# Editing a nanobody against adenosine 5'-phosphosulfate reductase

The target was adenosine 5'-phosphosulfate reductase from the Bacteroidota/Chlorobiota group.

Target sequence: MKHQEEFSALVGDIHRQLDEFDQKGLSIVSSSSFQTQSIPLLHILAQYHKPIEVVFLDTGFLFPETHAFRKQLVRELGLHVRIERSDIPHSQQKNSEGIFYYNSDTDYCCHLNKVIPMDRVRKEFDIWISGVRADQSATRASFDPIMTADDGKIRYHPMLYWTSKMIYDYIKEYDLPKHPLHDAGYKSIGCMPCTVSWADEMNRDGRWAGQSKTECGLHTELK

Starting nanobody (VHH): QVQLVESGGGLVQAGGSLRLSCAASRSTPNIADMGWYRQAPGKQRELVADIFHEDLVYYADSVKGRFTIARDNAKNTAYLQMNSLKPEDTAVYYCNAEPISSRGPDLWGQGTQVTVSS

Co-folded model of the target and the binder:
């Protein structure tokens, strides 16, 4: 198939870069949100001749379908997954008024449940691979495929120049599964409190009225 | 070593109920979740229900509203209450447990046959 030949070349380039890291004795970790758009990278890493550990950040607020999809992919692709969680119990993730940070301070919620656990893990490794793509934001459009962090650690973005079309073409070509909620009216799937369905977004009396996340979901998910 | 022991399968008429049990042989601190998969002849093994955190549960669409999963942490045991059973629910049901670290393989029970006659 013509698509398979083109993808095989792209995959080969990624695997050659991984070989260069390995030949230099550099240790490698990856992270994944386990969304539909993450699947090509997971599949590419699973095909590599050495296992690459994939970090799954369990915020404690993810959809049960995300957990189920992760388990499906681990089984079907043979992934090596490391689950990381915040050291701070959910019962203690409340402001002084008893309101959970996922409602009162979403940046701090992500800091506690994603940034801190991931920073702890990446310190153990030389290379951090992520599925960042240039077409996702202006900030990400300025990334390079290989970047050196402030602490001298290396970030590798093998998917940087992949488009959404390439992502879905890859999934179709290799008959890969999609996130269970992908076709259930969600355009972007993250934590339950921060994820907006298409149906709920169209309902102006929705539960997230007046929340900071409504503007991003409205601009990105209404088509 | 954690081992999973399943019980409660059998033959039941359509519309009936069964309760599956899965007991882990060691302490719960090392198990992140417990759940049930099923495999009908000629089909892939599919996730039926899983209980991840104290209150977080997953159900496959085909069983929502009919099956209920629960976990007794004191006994290291998960239960699957299966109501309104249909012939399509006929399968070998496997208990599964995922270690907290996820660095080792998942734990699997031996499977228990559930047969739903029409």
């Amino acid at each position: 198939m013509k698509h398979q030949e083109e993808f095989s070349a792209l995959v080969g380039d990624i695997h050659r870069q991984l070989d260069e890291f390995d030949q230099k004795g550099l240790s490698i970790v990856s992270s994944s949100s386990f969304q539909t758009q993450s699947i090509p990278l997971l599949h590419i890493l699973a095909q590599y001749h050495k296992p690459i550990e994939v970090v799954f950040l369990d915020t404690g607020f993810l959809f049960p379908e995300t957990h189920a999809f992760r388990k499906q992919l681990v089984r079907e692709l043979g992934l090596h997954v490391r689950i990381e969680r915040s050291d701070i119990p959910h019962s203690q993730q409340k402001n002084s008024e008893g309101i959970f940070y996922y409602n009162s301070d979403t940046d701090y919620c992500c800091h506690l449940n994603k940034v801190i656990p991931m920073d702890r893990v990446r310190k153990e490794f030389d290379i951090w691979i992520s599925g960042v793509r240039a077409d996702q934001s202006a900030t990400r459009a300025s990334f390079d495929p290989i970047m050196t962090a402030d602490d001298g650690k290396i970030r590798y973005h093998p998917m940087l120049y992949w488009t959404s079309k390439m992502i879905y073409d890859y999934i179709k070509e290799y008959d890969l599964p999609k996130h269970p909620l992908h076709d259930a009216g969600y355009k972007s799937i993250g934590c339950m409190p921060c994820t907006v369905s298409w149906a709920d977004e169209m309902n102006r009396d929705g539960r997230w009225a007046g929340q900071s996340k409504t503007e991003c979901g409205l601009h990105t998910e209404l088509k | 070593q954690v081992q999973l022991v399943e019980s409660g399968g059998g033959l039941v008429q359509a519309g009936g109920s069964l309760r599956l049990s899965c007991a882990a042989s060691r302490s719960t601190p090392n198990i992140a979740d417990m759940g049930w998969y099923r495999q009908a002849p000629g089909k892939q093994r599919e996730l039926v229900a899983d209980i991840f955190h104290e209150d977080l549960v997953y159900y496959a669409d085909s069983v929502k509203g009919r099956f209920t999963i629960a976990r007794d942490n004191a006994k290291n045991t998960a239960y699957l209450q299966m109501n309104s059973l249909k012939p399509e629910d006929t399968a070998v049901y496997y208990c599964n447990a995922e270690p907290i670290s996820s660095r080792g393989p998942d734990l699997w029970g031996q499977g228990t046959q559930v047969t739903v006659s029409s």

The site centered on a helical stretch of the target bearing Pro64, Glu65, His67, Ala68, Arg70 and Lys71, beside a strand carrying Arg82 and Ile83. The binder's CDR2 lay against the helix, CDR3 reached the strand, and acidic side chains from all three CDRs paired with target Arg70 or Lys71. Numbering is sequential along each chain and follows no antibody scheme.

All structures and outcomes here were computed, and none was measured. Each candidate was built on and compared with the working design, meaning the best one so far.

## 1. p.Asp33Lys/p.Phe52Trp/p.Leu56Phe

The combination p.Asp33Lys/p.Phe52Trp/p.Leu56Phe was predicted to weaken binding. Binder Asp33 had formed a salt bridge with target Lys71, while binder Phe52 and Leu56 had rested against target Pro64. The candidate could not be placed reliably. Repulsion between lysines or crowding by the larger rings could have been responsible.

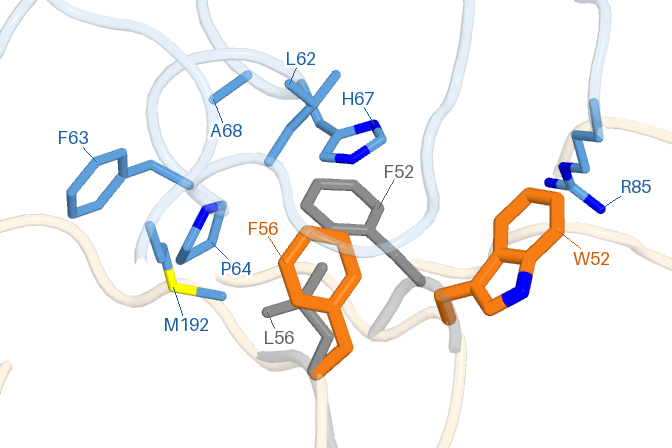
The edits p.Phe52Trp/p.Leu56Phe are overlaid on the earlier pose near target Pro64 and His67, with old side chains gray, new ones orange and target residues blue. The close-ups each come from a single predicted structure, whose polar contacts are dashed; the text goes by what most predictions agree on, which may be fewer bonds.

## 2. p.Asp50Gln/p.His53Asp/p.Tyr58Met

With p.Asp50Gln/p.His53Asp/p.Tyr58Met, the candidate came out behind in the prediction. These CDR2 positions had supplied, respectively, a salt bridge to target Lys71, a hydrogen bond to target Asp58 and a ring against the helix. No dependable pose emerged, but an acid facing target Asp58 was one plausible liability.

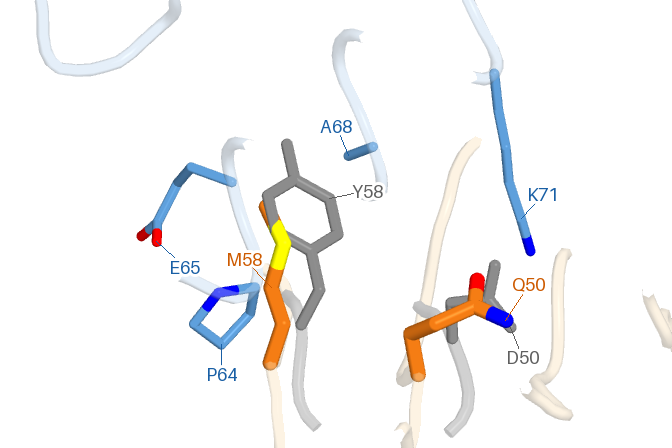
The edits p.Asp50Gln/p.Tyr58Met appear with target Pro64, Glu65, Ala68 and Lys71.

## 3. p.Asp50Ala/p.Leu56Phe/p.Ser102Ala

The set p.Asp50Ala/p.Leu56Phe/p.Ser102Ala was computed to be unfavorable. Alanine could not replace binder Asp50 as a charge partner for target Lys71. The other edits altered residues touching target Pro64 and Ile83, and with the pose uncertain, no single edit could be blamed.

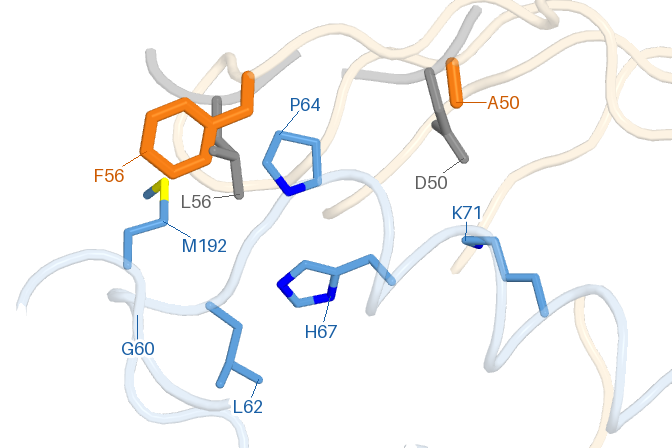
The edits p.Asp50Ala/p.Leu56Phe are shown with target Pro64, His67, Lys71 and Met192.

## 4. p.Asp50Glu

On its own, p.Asp50Glu was predicted to weaken binding, so the starting nanobody remained the working design. Glutamate kept the charge and added one methylene, yet no trustworthy pose resulted. This suggested that the salt bridge to target Lys71 depended on side-chain length as well as charge.

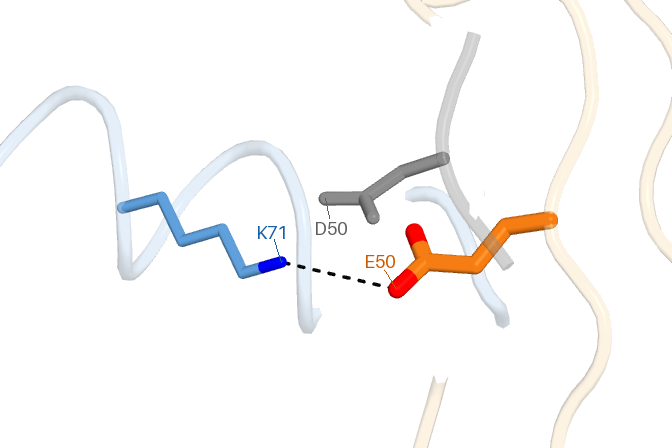
The edit p.Asp50Glu is shown beside target Lys71.

## 5. p.Asp33Asn

The CDR1 edit p.Asp33Asn came out far ahead in the prediction and was carried forward. The salt bridge from this position to target Lys71 became a hydrogen bond, and binder Glu98 gained packing against that lysine.

Binder Asp33, Asp50 and Glu98 had perhaps concentrated too much negative charge around one basic patch. Acids repel each other and are costly to strip of water, so a neutral amide of similar size could have eased both penalties while keeping a polar contact.

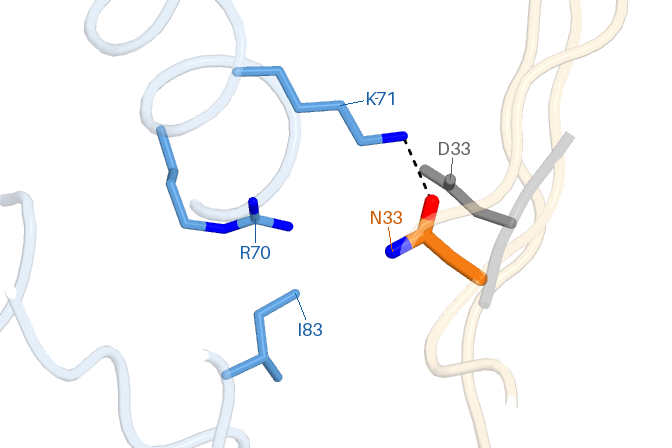
The edit p.Asp33Asn appears with target Arg70, Lys71 and Ile83.

## 6. p.Leu56Ile

Predicted binding was essentially unchanged by p.Leu56Ile, and the working design stood. Leucine had touched target Pro64 and Met192, whereas isoleucine reached only Pro64. Meanwhile, binder His53 picked up packing and a hydrogen bond with target Asp58, possibly offsetting the loss.

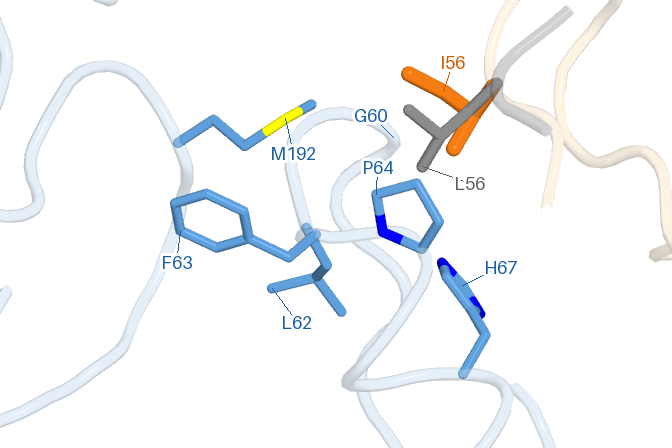
The edit p.Leu56Ile is drawn with target Pro64, His67 and Met192.

## 7. p.Asp50Tyr/p.Glu54Tyr/p.Glu98Tyr

Together, p.Asp50Tyr/p.Glu54Tyr/p.Glu98Tyr were computed to be strongly unfavorable. Binder Asp50 had paired with target Lys71, and binder Glu98 with target Arg70 and Lys71, while binder Glu54 had made no lasting contact. The new pose was unresolved. Putting bulky neutral rings in place of both charge partners probably left the basic patch unsatisfied.

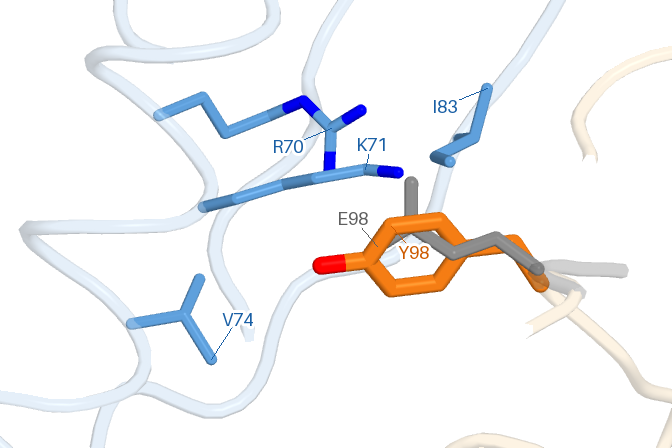
The edit p.Glu98Tyr is overlaid on the earlier pose near target Arg70, Lys71 and Ile83.

## 8. p.Leu56Ile/p.Ser101Arg/p.Arg103Pro

The edits p.Leu56Ile/p.Ser101Arg/p.Arg103Pro were predicted to strengthen binding, and all three entered the working design. In CDR3, Arg101 kept the serine's backbone hydrogen bond with target Ile83. It replaced a hydrogen bond to target Glu84 with salt bridges to target Glu84 and Asp87, although it lay near target Arg120.

Binder Pro103 gave up salt bridges to target Glu53 and Glu124, but sat against target Glu53 and His80 and removed a positive charge from beside target Arg82. Binder Phe52 and Asn96 also gained contacts with target Lys71. Since p.Leu56Ile alone had been neutral, better charge placement in CDR3 was a likely explanation, though neither CDR3 edit was isolated.

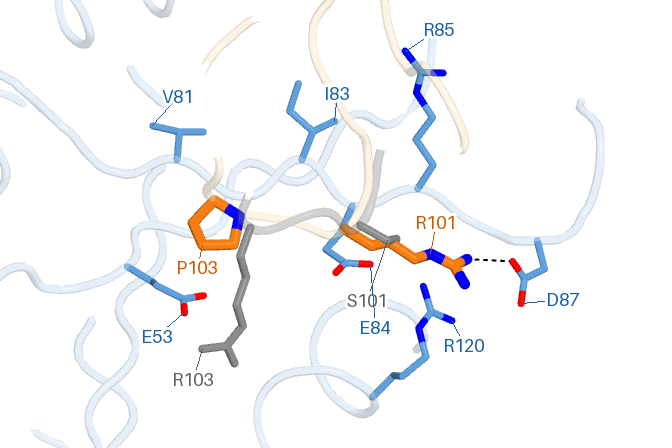
The edits p.Ser101Arg/p.Arg103Pro appear with target Glu53, Ile83, Glu84, Asp87 and Arg120.

## 9. p.Ile100Tyr

The candidate carrying p.Ile100Tyr came out behind in the prediction. Both side chains lay against target Ile83 and Arg85. Neighboring CDR3 residues gained contacts with target Arg82, while binder Asp50 lost packing against target Lys71. These mixed changes did not clearly explain the result.

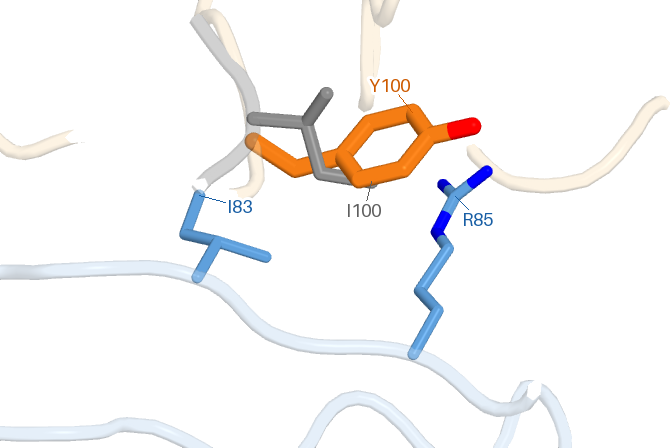
The edit p.Ile100Tyr is shown with target Ile83 and Arg85.

## 10. p.Ile100Tyr/p.Arg101Gly/p.Pro103Val

The prediction put p.Ile100Tyr/p.Arg101Gly/p.Pro103Val level with the working design, which was retained. Binder Tyr100 hydrogen-bonded to target Asp58, and binder Val103 added contact with target Arg82. Glycine kept the backbone bond to target Ile83 but lost the salt bridges to target Glu84 and Asp87. Gains and losses may have cancelled.

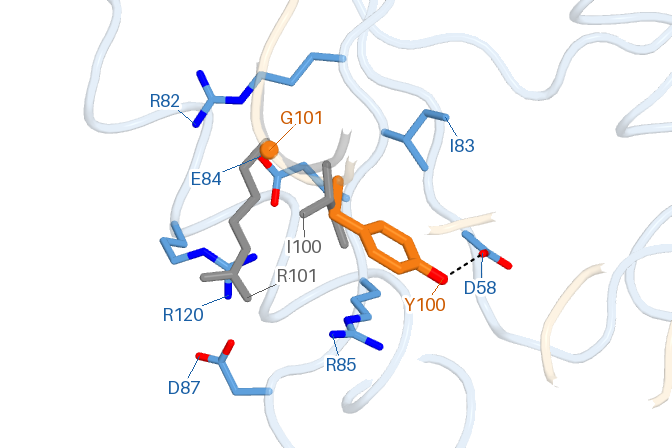
The edits p.Ile100Tyr/p.Arg101Gly are drawn with target Asp58, Ile83, Glu84 and Asp87.

## 11. p.Phe52Asn/p.Ser102Trp/p.Pro103Arg

Binding was predicted to weaken sharply with p.Phe52Asn/p.Ser102Trp/p.Pro103Arg. The ring of binder Phe52 had pressed against target His67 and Lys71, whereas asparagine only grazed the surface. Binder Trp102 made little more contact than serine. Binder Arg103 restored salt bridges to target Glu53 and Glu124 but returned a positive charge to the vicinity of target Arg82. Lost packing and renewed repulsion may both have contributed.

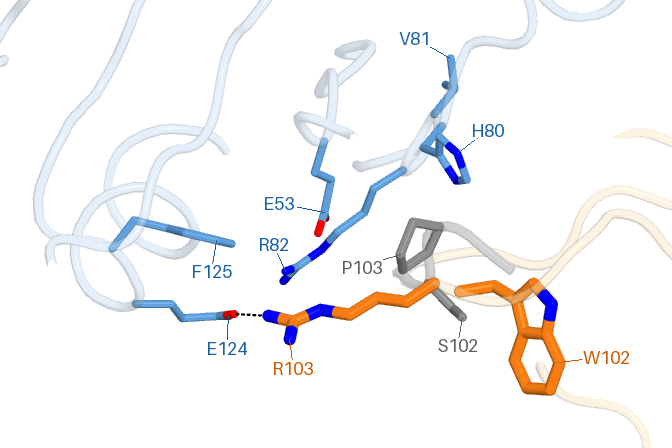
The edits p.Ser102Trp/p.Pro103Arg appear with target Glu53, Val81, Arg82 and Glu124.

## 12. p.Pro29Ser

The edit p.Pro29Ser was computed to be neutral and was not kept. Neither residue at this CDR1 position made a persistent contact with the target, consistent with the lack of effect.

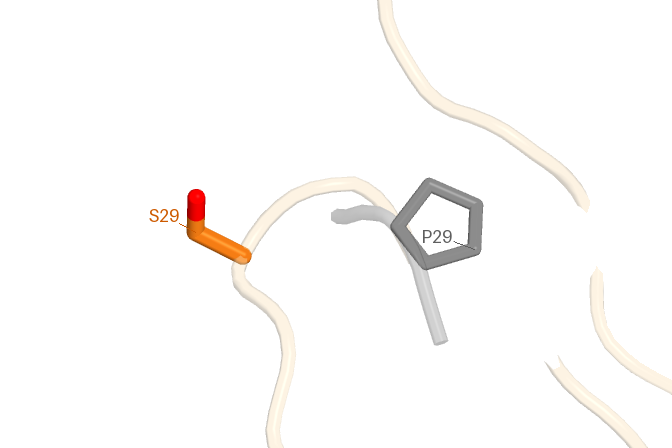
The edit p.Pro29Ser is shown with the old binder overlaid on the new pose and no target residue near enough to draw.

## 13. p.Asn30Gly/p.Pro103Val/p.Gly104Asn

The combination p.Asn30Gly/p.Pro103Val/p.Gly104Asn was computed to be favorable and became the working design. Binder Val103 kept the proline's contacts with target Glu53 and His80 and also reached target Arg82, without bringing a charge. That was the most visible explanation. Binder positions 30 and 104 had no stable contacts before or after, but their edits could have influenced loop shape.

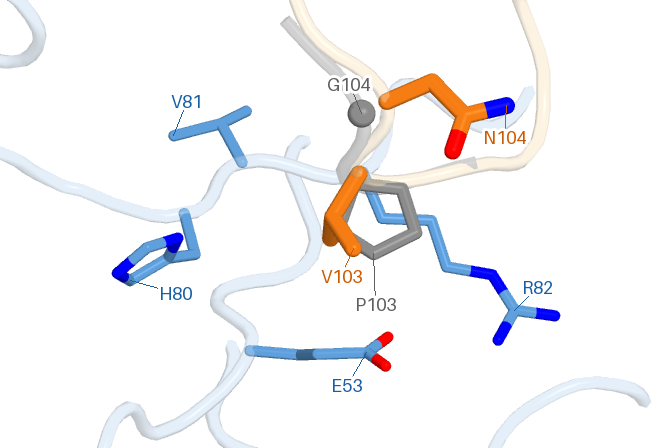
The edits p.Pro103Val/p.Gly104Asn are drawn with target Glu53, His80, Val81 and Arg82.

## 14. p.Asp50Ile/p.Phe52Leu/p.Tyr58Phe

In CDR2, p.Asp50Ile/p.Phe52Leu/p.Tyr58Phe were predicted to weaken binding. Binder Ile50 still touched target Lys71 but could not form the salt bridge, and binder Glu98 and Asp106 paired with the lysine instead. Binder Leu52 met target Pro64 and His67, losing contact with target Lys71 and a backbone hydrogen bond to target Arg85. Binder Phe58 preserved the tyrosine's packing, making the other two edits the likelier causes.

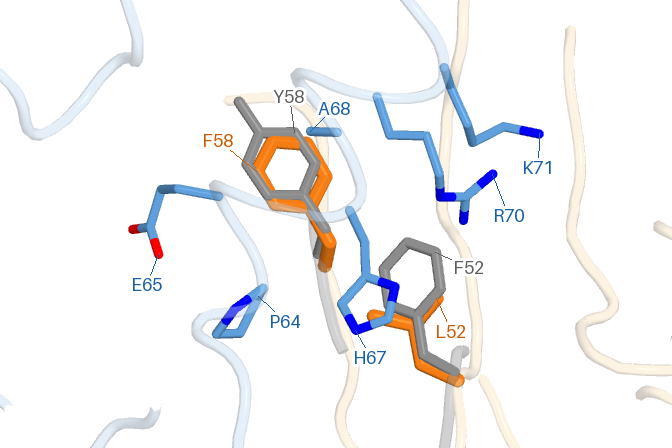
The edits p.Phe52Leu/p.Tyr58Phe appear with target Pro64, Glu65, His67, Ala68 and Lys71.

## 15. p.Glu54Gly/p.Ile100Tyr/p.Ser102Glu

With p.Glu54Gly/p.Ile100Tyr/p.Ser102Glu, predicted binding stayed about the same, and the edits were not adopted. Binder Tyr100 again hydrogen-bonded to target Asp58, while binder Gly54 and Glu102 only brushed the surface. Binder Ala32 and Asn33 lost hydrogen bonds to target Arg85, as did binder Tyr37 to target Lys71, perhaps balancing the new contacts.

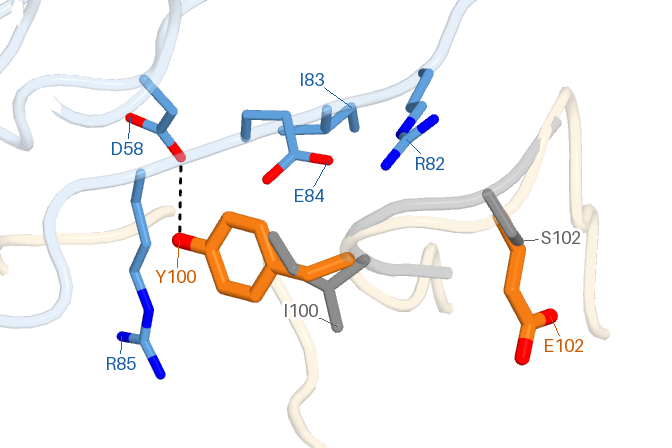
The edits p.Ile100Tyr/p.Ser102Glu are shown with target Asp58, Arg82, Ile83, Glu84 and Arg85.

## The best design and what this target wants

Candidate 13 was the best overall and came out far ahead of the start in the prediction. Relative to the start, it carried p.Asn30Gly/p.Asp33Asn/p.Leu56Ile/p.Ser101Arg/p.Arg103Val/p.Gly104Asn.

Final sequence: QVQLVESGGGLVQAGGSLRLSCAASRSTPGIANMGWYRQAPGKQRELVADIFHEDIVYYADSVKGRFTIARDNAKNTAYLQMNSLKPEDTAVYYCNAEPIRSVNPDLWGQGTQVTVSS

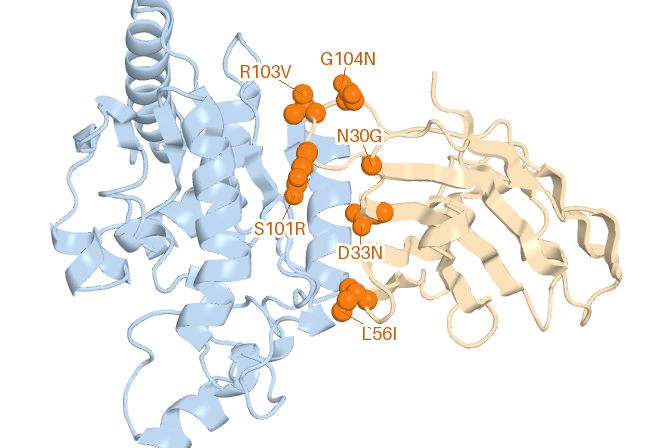
The final complex shows the target in pale blue, the binder in pale orange and side chains differing from the start as orange spheres.

Around target Arg70 and Lys71, the predictions favored binder Asp50 and Glu98 together with a neutral Asn33, which ended up hydrogen-bonded to target Arg85. Along the target helix, they favored aromatic rings at binder positions 52 and 58, with leucine or isoleucine at 56. Binder His53 provided a polar partner for target Asp58.

Along the target strand, the favored binder had an aliphatic Ile100, an Arg101 reaching target Glu84 and Asp87, and a small uncharged residue at 103, beside target Arg82. Binder positions 29, 54 and 102 offered little direct contact.

The clearest things to avoid in the binder, judging from single-edit predictions, were aspartate at 33, a longer acid at 50 and tyrosine alone at 100. Combined edits also argued, less directly, against removing the acids at 50 and 98, giving up the ring at 52 or placing arginine at 103.